# Side-chain changes in a nanobody against a DUF2384 domain-containing protein

The target is a DUF2384 domain-containing protein from Spirosomataceae, possibly a single domain of it: MTTQIIDVLGGQKAFKQPVDSFLSFIEITEKGFPIAVAQRVQKQLELSNKLFSQIMNLSESTFQRRIKNQSTLSAGESEKVVDLSRIIAKGLDVFENESDFRTWLNSPVLALGNKKPIDLLSYSIGREEIMNVLFRIEHGIFS

The starting binder is a 113-residue nanobody: QVQLQESGGGLVQPGGSLRLSCAASGTTFRLFIMGWYRQAPGKERELVASIKRSGKTKYAESVEGRFTISRDNVKNTLYLQMNSLKPEDTAMYYCRDIATESWGQGTQVTVSS

The predicted pose of the binder on its target:
């Protein structure tokens, strides 16, 4: 899981220090990720600036200013990016390809009250429940 | 959201065959992972077979070699060909969109002399 998360974030070269253990991953998360890491995750999920800003709990203007200035994310913002990268990593395990996973993110899911997973990404509980659904899909095929 | 409707159940003698169909409707879905489940009286609902959009399949050990799951991605229809039926296969059979966790209404299969 940690290696898959790092790959989603852009690989080892996306960070200025080695990220080779859960402790080093916690350390870099606390220092804050480069904004480019967040942009990579945003692009992979095909999220608008508006929706991604909502997920990050930022105004859209603040997010755009962070991009212009090449700012470092806060620890809290970096943890949300980690949550999104965990969801991407598991989604790519469950679905046959990235396109199918993204289409699923935009599809109503009964276990989520017929809401689209993409609309629940702004909430910590929502991200947790999306992960639970992905695990159930994986195990429900043959557990 | 997807709507699922099963058909093709019925009464059949041991050794016989049935073909179940499941029509999927809904304007927004590509049916990424589909499956057939069954529930015998007094038992838990169990997975019989699953199929991904690519056609990759998996089967429960109890039905492997006798049952074949297939799908028509143009018609959005899922099939279960059931051969060499046994009394133990008697159950309500359900179609499921596994990726959205949606269920059909079920179709009864009864294998009896």
């Amino acid at each position: 899981m940690t290696t898959q998360i790092i790959d989603v974030l852009g690989g080892q070269k996306a960070f200025k220090q080695p990220v080779d253990s859960f402790l080093s991953f916690i350390e870099i998360t606390e220092k804050g990720f480069p904004i480019a890491v967040a942009q990579r995750v945003q692009k992979q999920l095909e999220l608008s600036n508006k929706l991604f800003s909502q997920i990050m709990n930022l105004s859209e203007s603040t997010f755009q200013r962070r991009i212009k200035n090449q700012s470092t994310l806060s620890a809290g913002e970096s943890e949300k990016v980690v949550d999104l990268s965990r969801i991407i990593a598991k989604g790519l395990d469950v679905f046959e390809n990235e396109s199918d996973f993204r289409t699923w993110l935009n599809s109503p899911v009964l276990a989520l009250g017929n809401k689209k997973p993409i609309d629940l990404l702004s909430y910590s509980i929502g991200r947790e429940e999306i992960m639970n659904v992905l695990f159930r899909i994986e195990h429900g095929i043959f557990s | 959201q997807v709507q699922l409707q099963e058909s093709g159940g019925g009464l059949v003698q041991p050794g016989g065959s049935l073909r179940l169909s499941c029509a999927a409707s809904g304007t927004t879905f590509r049916l990424f992972i589909m499956g057939w489940y069954r529930q015998a009286p007094g038992k838990e609902r169990e997975l019989v077979a699953s199929i991904k959009r690519s056609g990759k399949t998996k089967y429960a050990e109890s039905v492997e070699g006798r049952f074949t799951i297939s799908r028509d991605n143009v018609k959005n229809t899922l099939y279960l060909q059931m051969n060499s039926l046994k009394p133990e296969d008697t159950a309500m059979y359900y179609c499921r969109d596994i990726a959205t966790e949606s269920w059909g209404q079920g179709t009864q299969v009864t294998v009896s002399s």

Numbering is sequential along each chain and follows no antibody scheme. The site combines helical target residues, including V94, F95, D100, T103, W104 and I137, with loop residues such as E96, L110 and G140. It offers both a hydrophobic surface and an acidic pair, E96 and D100.

Every binding outcome here is a prediction drawn from a computed structure of the interface, and nothing is measured. Each trial is compared with the parent sequence, the best design up to that point. All changes are to the binder.

## Trial 1: I33L+I98Y

In the starting binder, I33 of CDR1 rests against target I141, and I98 of CDR3 against target I137. With leucine and tyrosine in their places, predicted affinity decreases. The model finds no reliable arrangement of the complex, so contacts cannot explain the loss, and neither change can be singled out.

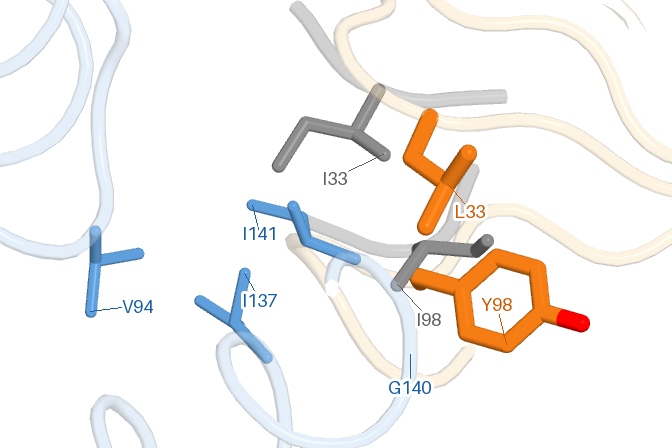
I33L+I98Y near target V94, I137, G140 and I141, with old side chains in gray, new ones in orange and target residues in blue. Only one of the repeated predictions is pictured each time, with dashes for its possible hydrogen bonds; the description keeps to bonds found in a majority of the models.

## Trial 2: F32L

Leucine replaces F32 of CDR1, which lies against target F95, D100, T103 and W104. The modelled interaction gets stronger, and F32L enters the parent sequence.

Leucine keeps the same partners. Binder I33 moves from target I141 to F95, while binder K52 gains a salt bridge to target E96 and a hydrogen bond to the target V94 backbone. Framework contacts with target G140 and I141 are lost. The smaller hydrophobic side chain may let CDR1 and CDR2 settle more closely around target F95.

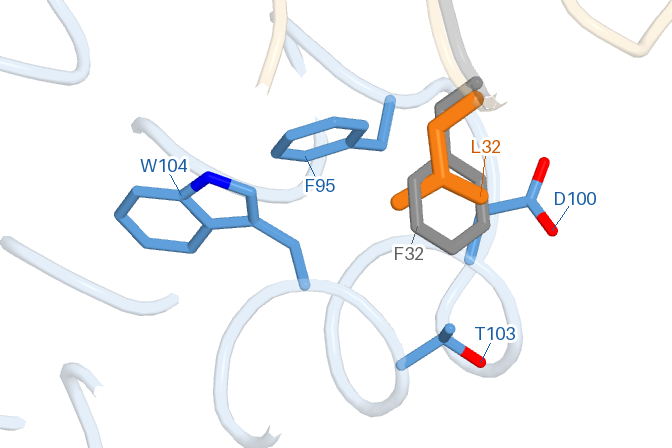
F32L beside target F95, D100, T103 and W104.

## Trial 3: R96F+E101I

Two charged CDR3 residues become hydrophobic: R96, which grazes target I141, and E101, which forms a salt bridge with target R136. The variant scores below the parent sequence. Both new side chains reach target F142, and I101 also meets target V109 and A111. Added hydrophobic contact is evidently not enough, although the cost cannot be assigned to either change.

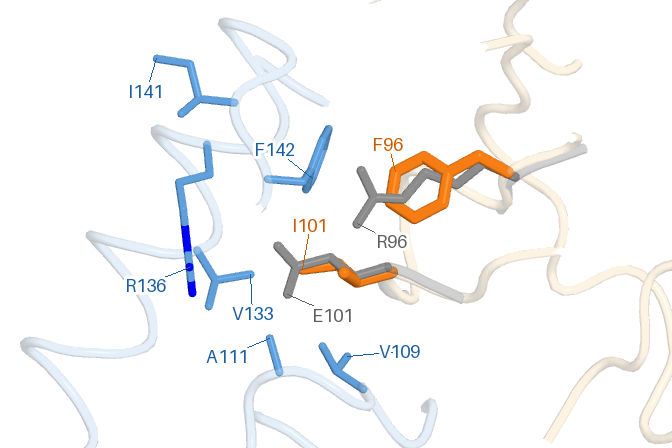
R96F+E101I with target V109, A111, R136, I141 and F142.

## Trial 4: L32F+T57A

Binder L32, seated on target F95, D100, T103 and W104, reverts to phenylalanine, while T57 of CDR2, which has no stable target partner, becomes alanine. This design is predicted to bind more weakly. A57 makes no steady contact either, but binder K52 and K56 lose their salt bridges to target E96, and K52 its bond to the target V94 backbone. Undoing F32L is the likely cause.

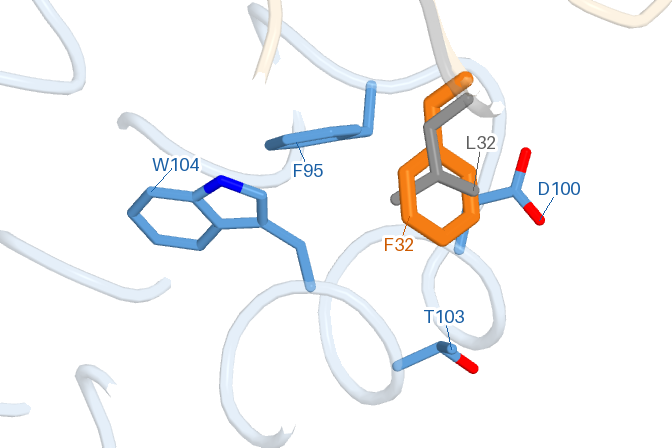
L32F among target F95, D100, T103 and W104.

## Trial 5: L32F+R96Y

The same reversion on the target's F95 and W104 patch is paired with tyrosine in place of binder R96, a marginal neighbour of target I141. Predicted affinity decreases sharply. Y96 finds no lasting partner, binder I33 leaves target F95, and binder K52 loses its polar links to target V94 and E96. The fall is larger than in trial 4, suggesting an extra cost from tyrosine that the contacts do not explain.

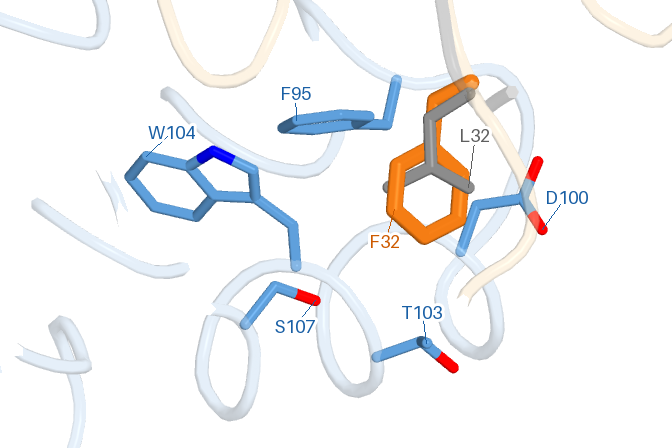
L32F with target F95, D100, T103, W104 and S107.

## Trial 6: R96K

Lysine preserves the positive charge of binder R96, which only brushes target I141. The variant scores about level with the parent sequence and is not kept. K96 has no steady target contact, while framework K58 gains one with target F142. Arginine's slight contact appears dispensable.

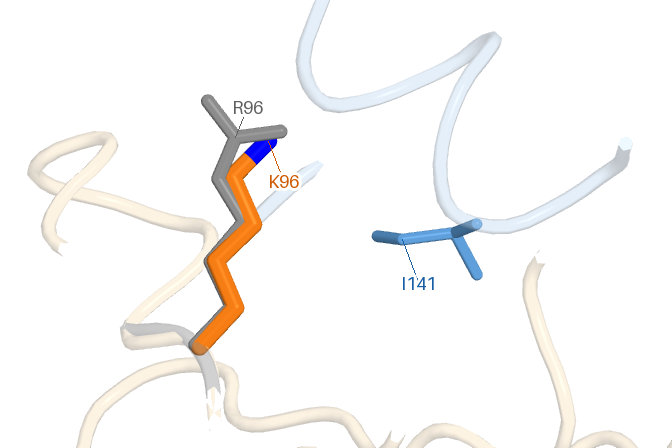
R96K near target I141.

## Trial 7: S54E

S54 of CDR2, hydrogen-bonded to target E96, becomes glutamate. Predicted affinity is essentially unchanged, and serine stays. The hydrogen bond disappears and the new carboxylate lies near the like-charged target D100. Repulsion might be expected, but a long, flexible side chain can perhaps ease it by turning toward solvent.

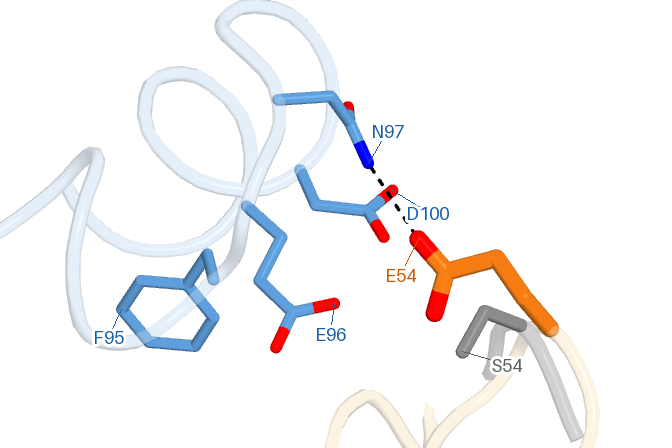
S54E with target F95, E96, N97 and D100.

## Trial 8: I98A

Binder I98, which leans on target I137, is trimmed to alanine. The modelled interaction holds about steady, and the parent sequence stands. A98 only skims target I137 and I141, but binder I33 and L47 regain target I141, and binder Y37 again bonds to the target G140 backbone. These contacts may compensate for the lost bulk.

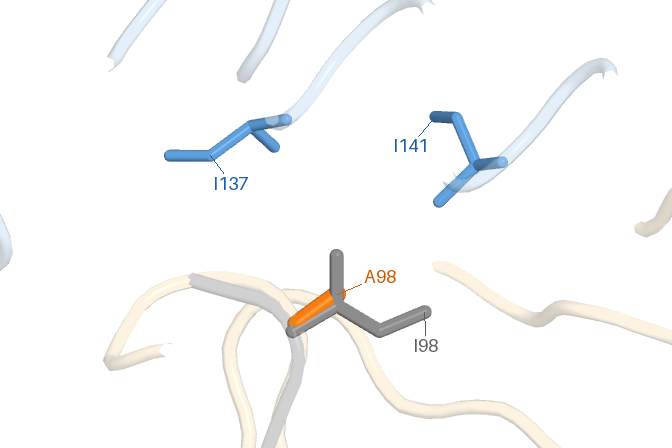
I98A beside target I137 and I141.

## Trial 9: L32F+S54P

Phenylalanine replaces binder L32 on the target's aromatic patch, and proline replaces binder S54, a hydrogen-bond partner of target E96. The pair underperforms in silico. P54 makes no stable contact, and target D100 loses both its contact with binder position 32 and its salt bridge to binder R53, pairing with binder R30 instead. The reversion could account for the decline, leaving proline's effect uncertain.

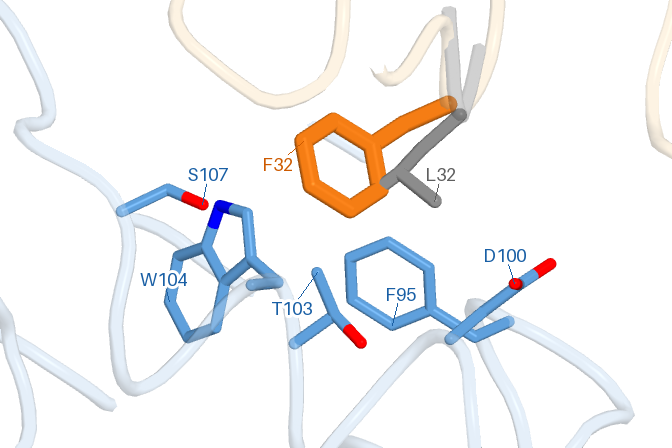
L32F alongside target F95, D100, T103, W104 and S107.

## Trial 10: L32D+T100E

Acidic residues replace binder L32, which contacts target F95, D100, T103 and W104, and T100 of CDR3, whose backbone hydrogen-bonds to that of target L110. The design scores far below the parent sequence, and no dependable complex emerges. Aspartate against aromatic rings and beside target D100 is plausibly costly, since a charge would shed water next to a like charge, but the two changes are not separated.

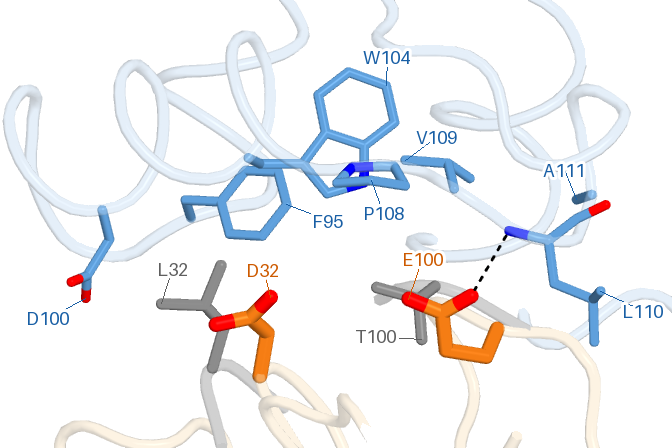
L32D+T100E with target F95, D100, W104, V109 and L110.

## Trial 11: K56T

K56 of CDR2, salt-bridged to target E96, becomes threonine. Predicted affinity increases, and K56T joins F32L in the parent sequence. T56 hydrogen-bonds to the same glutamate, and binder S54 now also presses against it. Because binder K52 already supplies a countercharge, a short polar group may suit this spot better than a second flexible lysine.

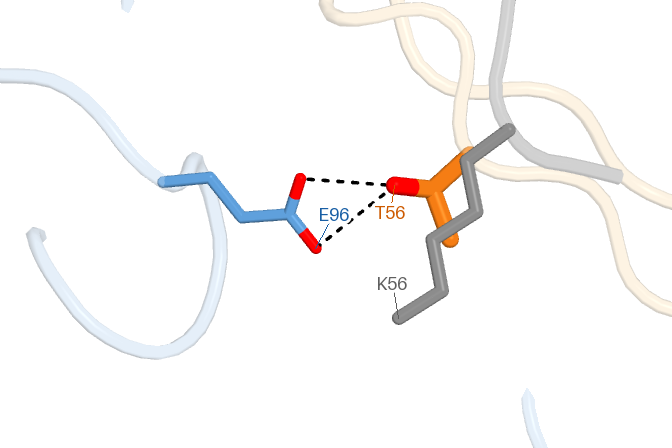
K56T next to target E96.

## Trial 12: S54Y

Tyrosine replaces binder S54, which both touches and hydrogen-bonds to target E96. The modelled interaction gets weaker. Y54 still meets that glutamate, with a hydrogen bond involving backbone, but binder K52 loses its salt bridge there and binder R53 its close packing against target D100. The bulky ring probably disturbs its CDR2 neighbours.

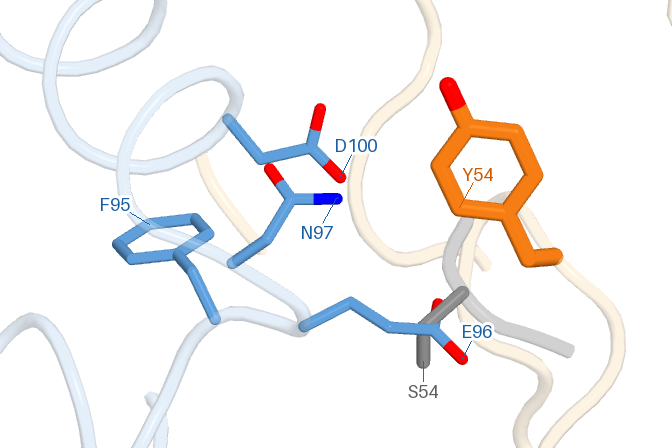
S54Y among target F95, E96, N97 and D100.

## Trial 13: R53Y

R53 of CDR2 lies against target D100 and forms a salt bridge with it. With tyrosine here, the nanobody is predicted to bind more weakly. Y53 scarcely reaches the aspartate, and binder S54 loses its packing against target E96. New contacts from binder F29 to target T103, N106 and S107 apparently fail to make up for the lost polar pairing.

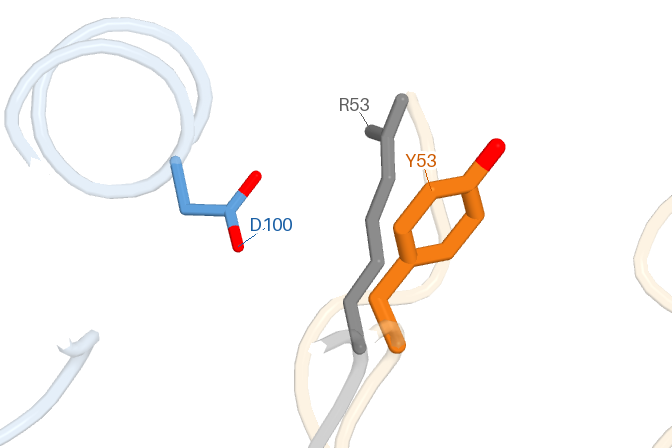
R53Y beside target D100.

## Trial 14: F29S+E101G

F29 of CDR1, without a steady target contact, becomes serine, and binder E101, salt-bridged to target R136, becomes glycine. The variant outperforms the parent sequence in silico, and both changes are carried forward.

S29 has no stable partner and G101 merely grazes target L110, so the contacts do not explain the gain. Altered loop flexibility is one possibility, but neither change can be credited alone.

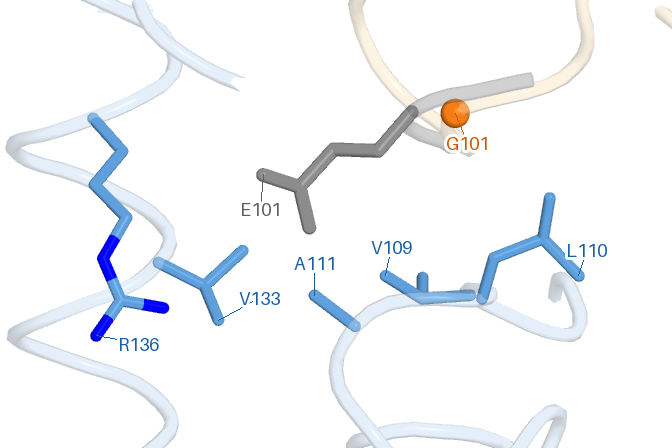
E101G with target V109, L110, A111, V133 and R136.

## Trial 15: R53S

Serine replaces binder R53, removing its packing and salt bridge with target D100. Predicted affinity stays about the same, and arginine is retained. S53 hydrogen-bonds to the aspartate, while binder R30 gains a hydrogen bond to target S99. Read alongside R53Y, this suggests that a well-placed polar contact matters more here than positive charge.

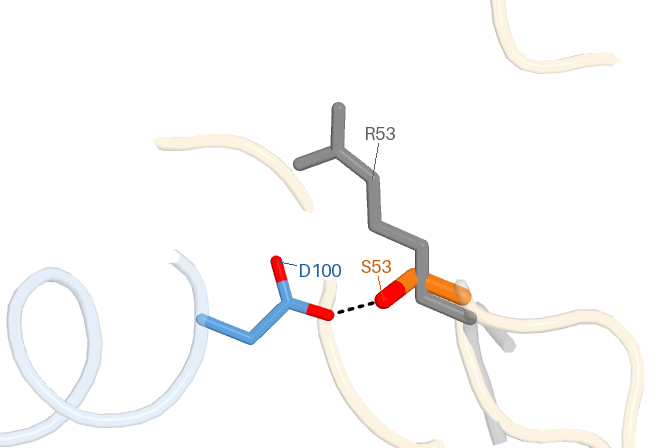
R53S next to target D100.

## Trial 16: R30T+I98T

Threonine replaces both R30 of CDR1, which rests on target T103, and binder I98, by now only lightly touching target I137. The design scores on a par with the parent sequence and is not adopted. Each threonine reproduces its predecessor's contact. Framework Y37 and R45 reach target F142, while binder S54 loses packing against target E96. Neither larger side chain seems essential.

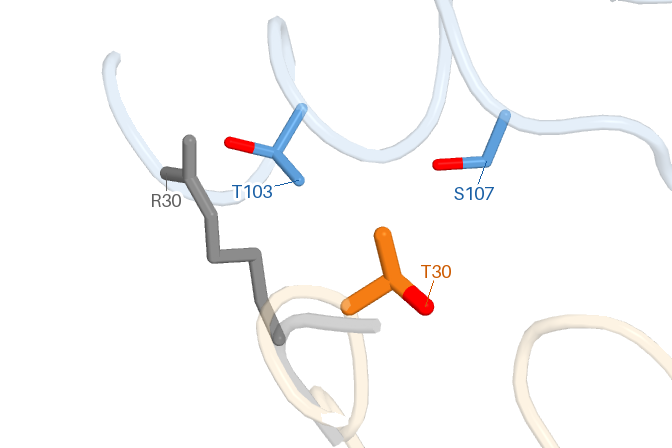
R30T near target T103 and S107.

## Trial 17: S54A

Alanine removes the hydroxyl of binder S54, a residue that sits against target E96 and hydrogen-bonds to it. The modelled interaction is much the same, so the parent sequence keeps serine. A54 makes only glancing contact with target F95, E96, N97 and D100. The hydrogen bond appears expendable, perhaps because binder K52 and T56 also engage the glutamate.

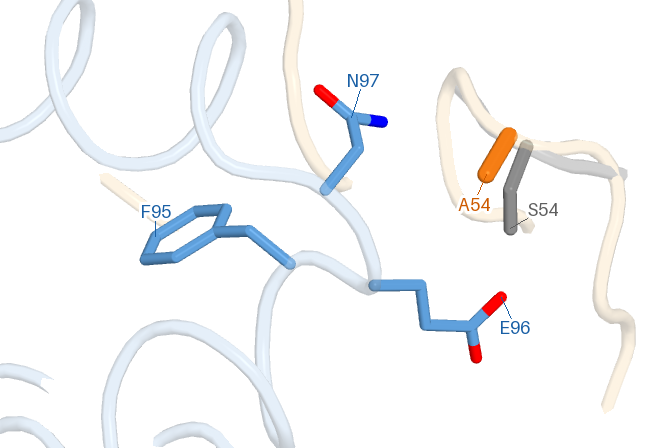
S54A with target F95, E96 and N97.

## Trial 18: L32F+S54D

Binder L32, on the patch around target F95 and W104, becomes phenylalanine, and binder S54, bonded to target E96, becomes aspartate. Predicted affinity decreases. F32 keeps the same partners, but D54 places negative charge beside target E96, and binder T56 loses its hydrogen bond there. New framework contacts with target E138 and F142 do not compensate. Repulsion may contribute, although the reversion alone could explain the result.

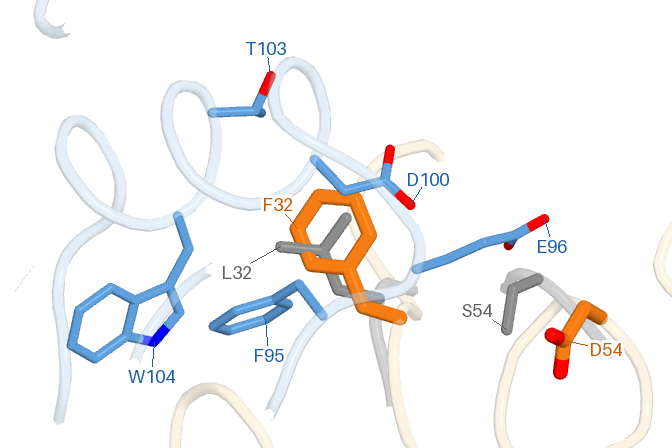
L32F+S54D with target F95, E96, D100, T103 and W104.

## The resulting design and what the predictions favor

The best design is that of trial 14, which carries F29S+F32L+K56T+E101G. Its interface is modelled with confidence, and it is predicted to bind far more tightly than the starting nanobody.

Its sequence is: QVQLQESGGGLVQPGGSLRLSCAASGTTSRLLIMGWYRQAPGKERELVASIKRSGTTKYAESVEGRFTISRDNVKNTLYLQMNSLKPEDTAMYYCRDIATGSWGQGTQVTVSS

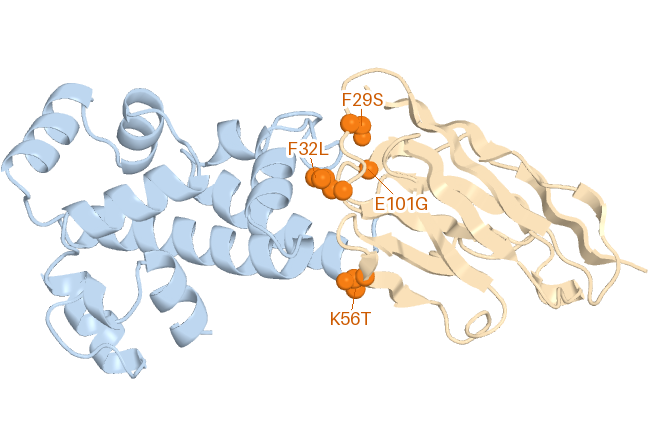
The whole final complex, with the target in pale blue, the binder in pale orange and side chains that differ from the start as orange spheres.

The predictions favor a compact hydrophobic centre, with leucine at binder position 32 against target F95, D100, T103 and W104, and binder I33 and A99 also covering F95. CDR3 adds backbone hydrogen bonds, from A99 to target W104 and from T100 to target L110.

For the target's acidic pair, they favor polar partners in CDR2: K52 and a short T56 for target E96, and arginine or serine at position 53 for target D100. Binder position 54 accepts serine, alanine or glutamate, and positions 30 and 98 tolerate smaller residues. Serine at binder position 29 and glycine at 101 are favored as a pair, even without the salt bridge to target R136.

In the binder, the predictions argue against phenylalanine at 32 and tyrosine at 53 or 54. On the weaker evidence of combined changes, they also discourage aspartate at 32 and aromatic residues at 96 or 98. Extra contact with target I141 and F142 never accompanies a predicted gain, so the fit around target F95, E96 and D100 appears to matter more.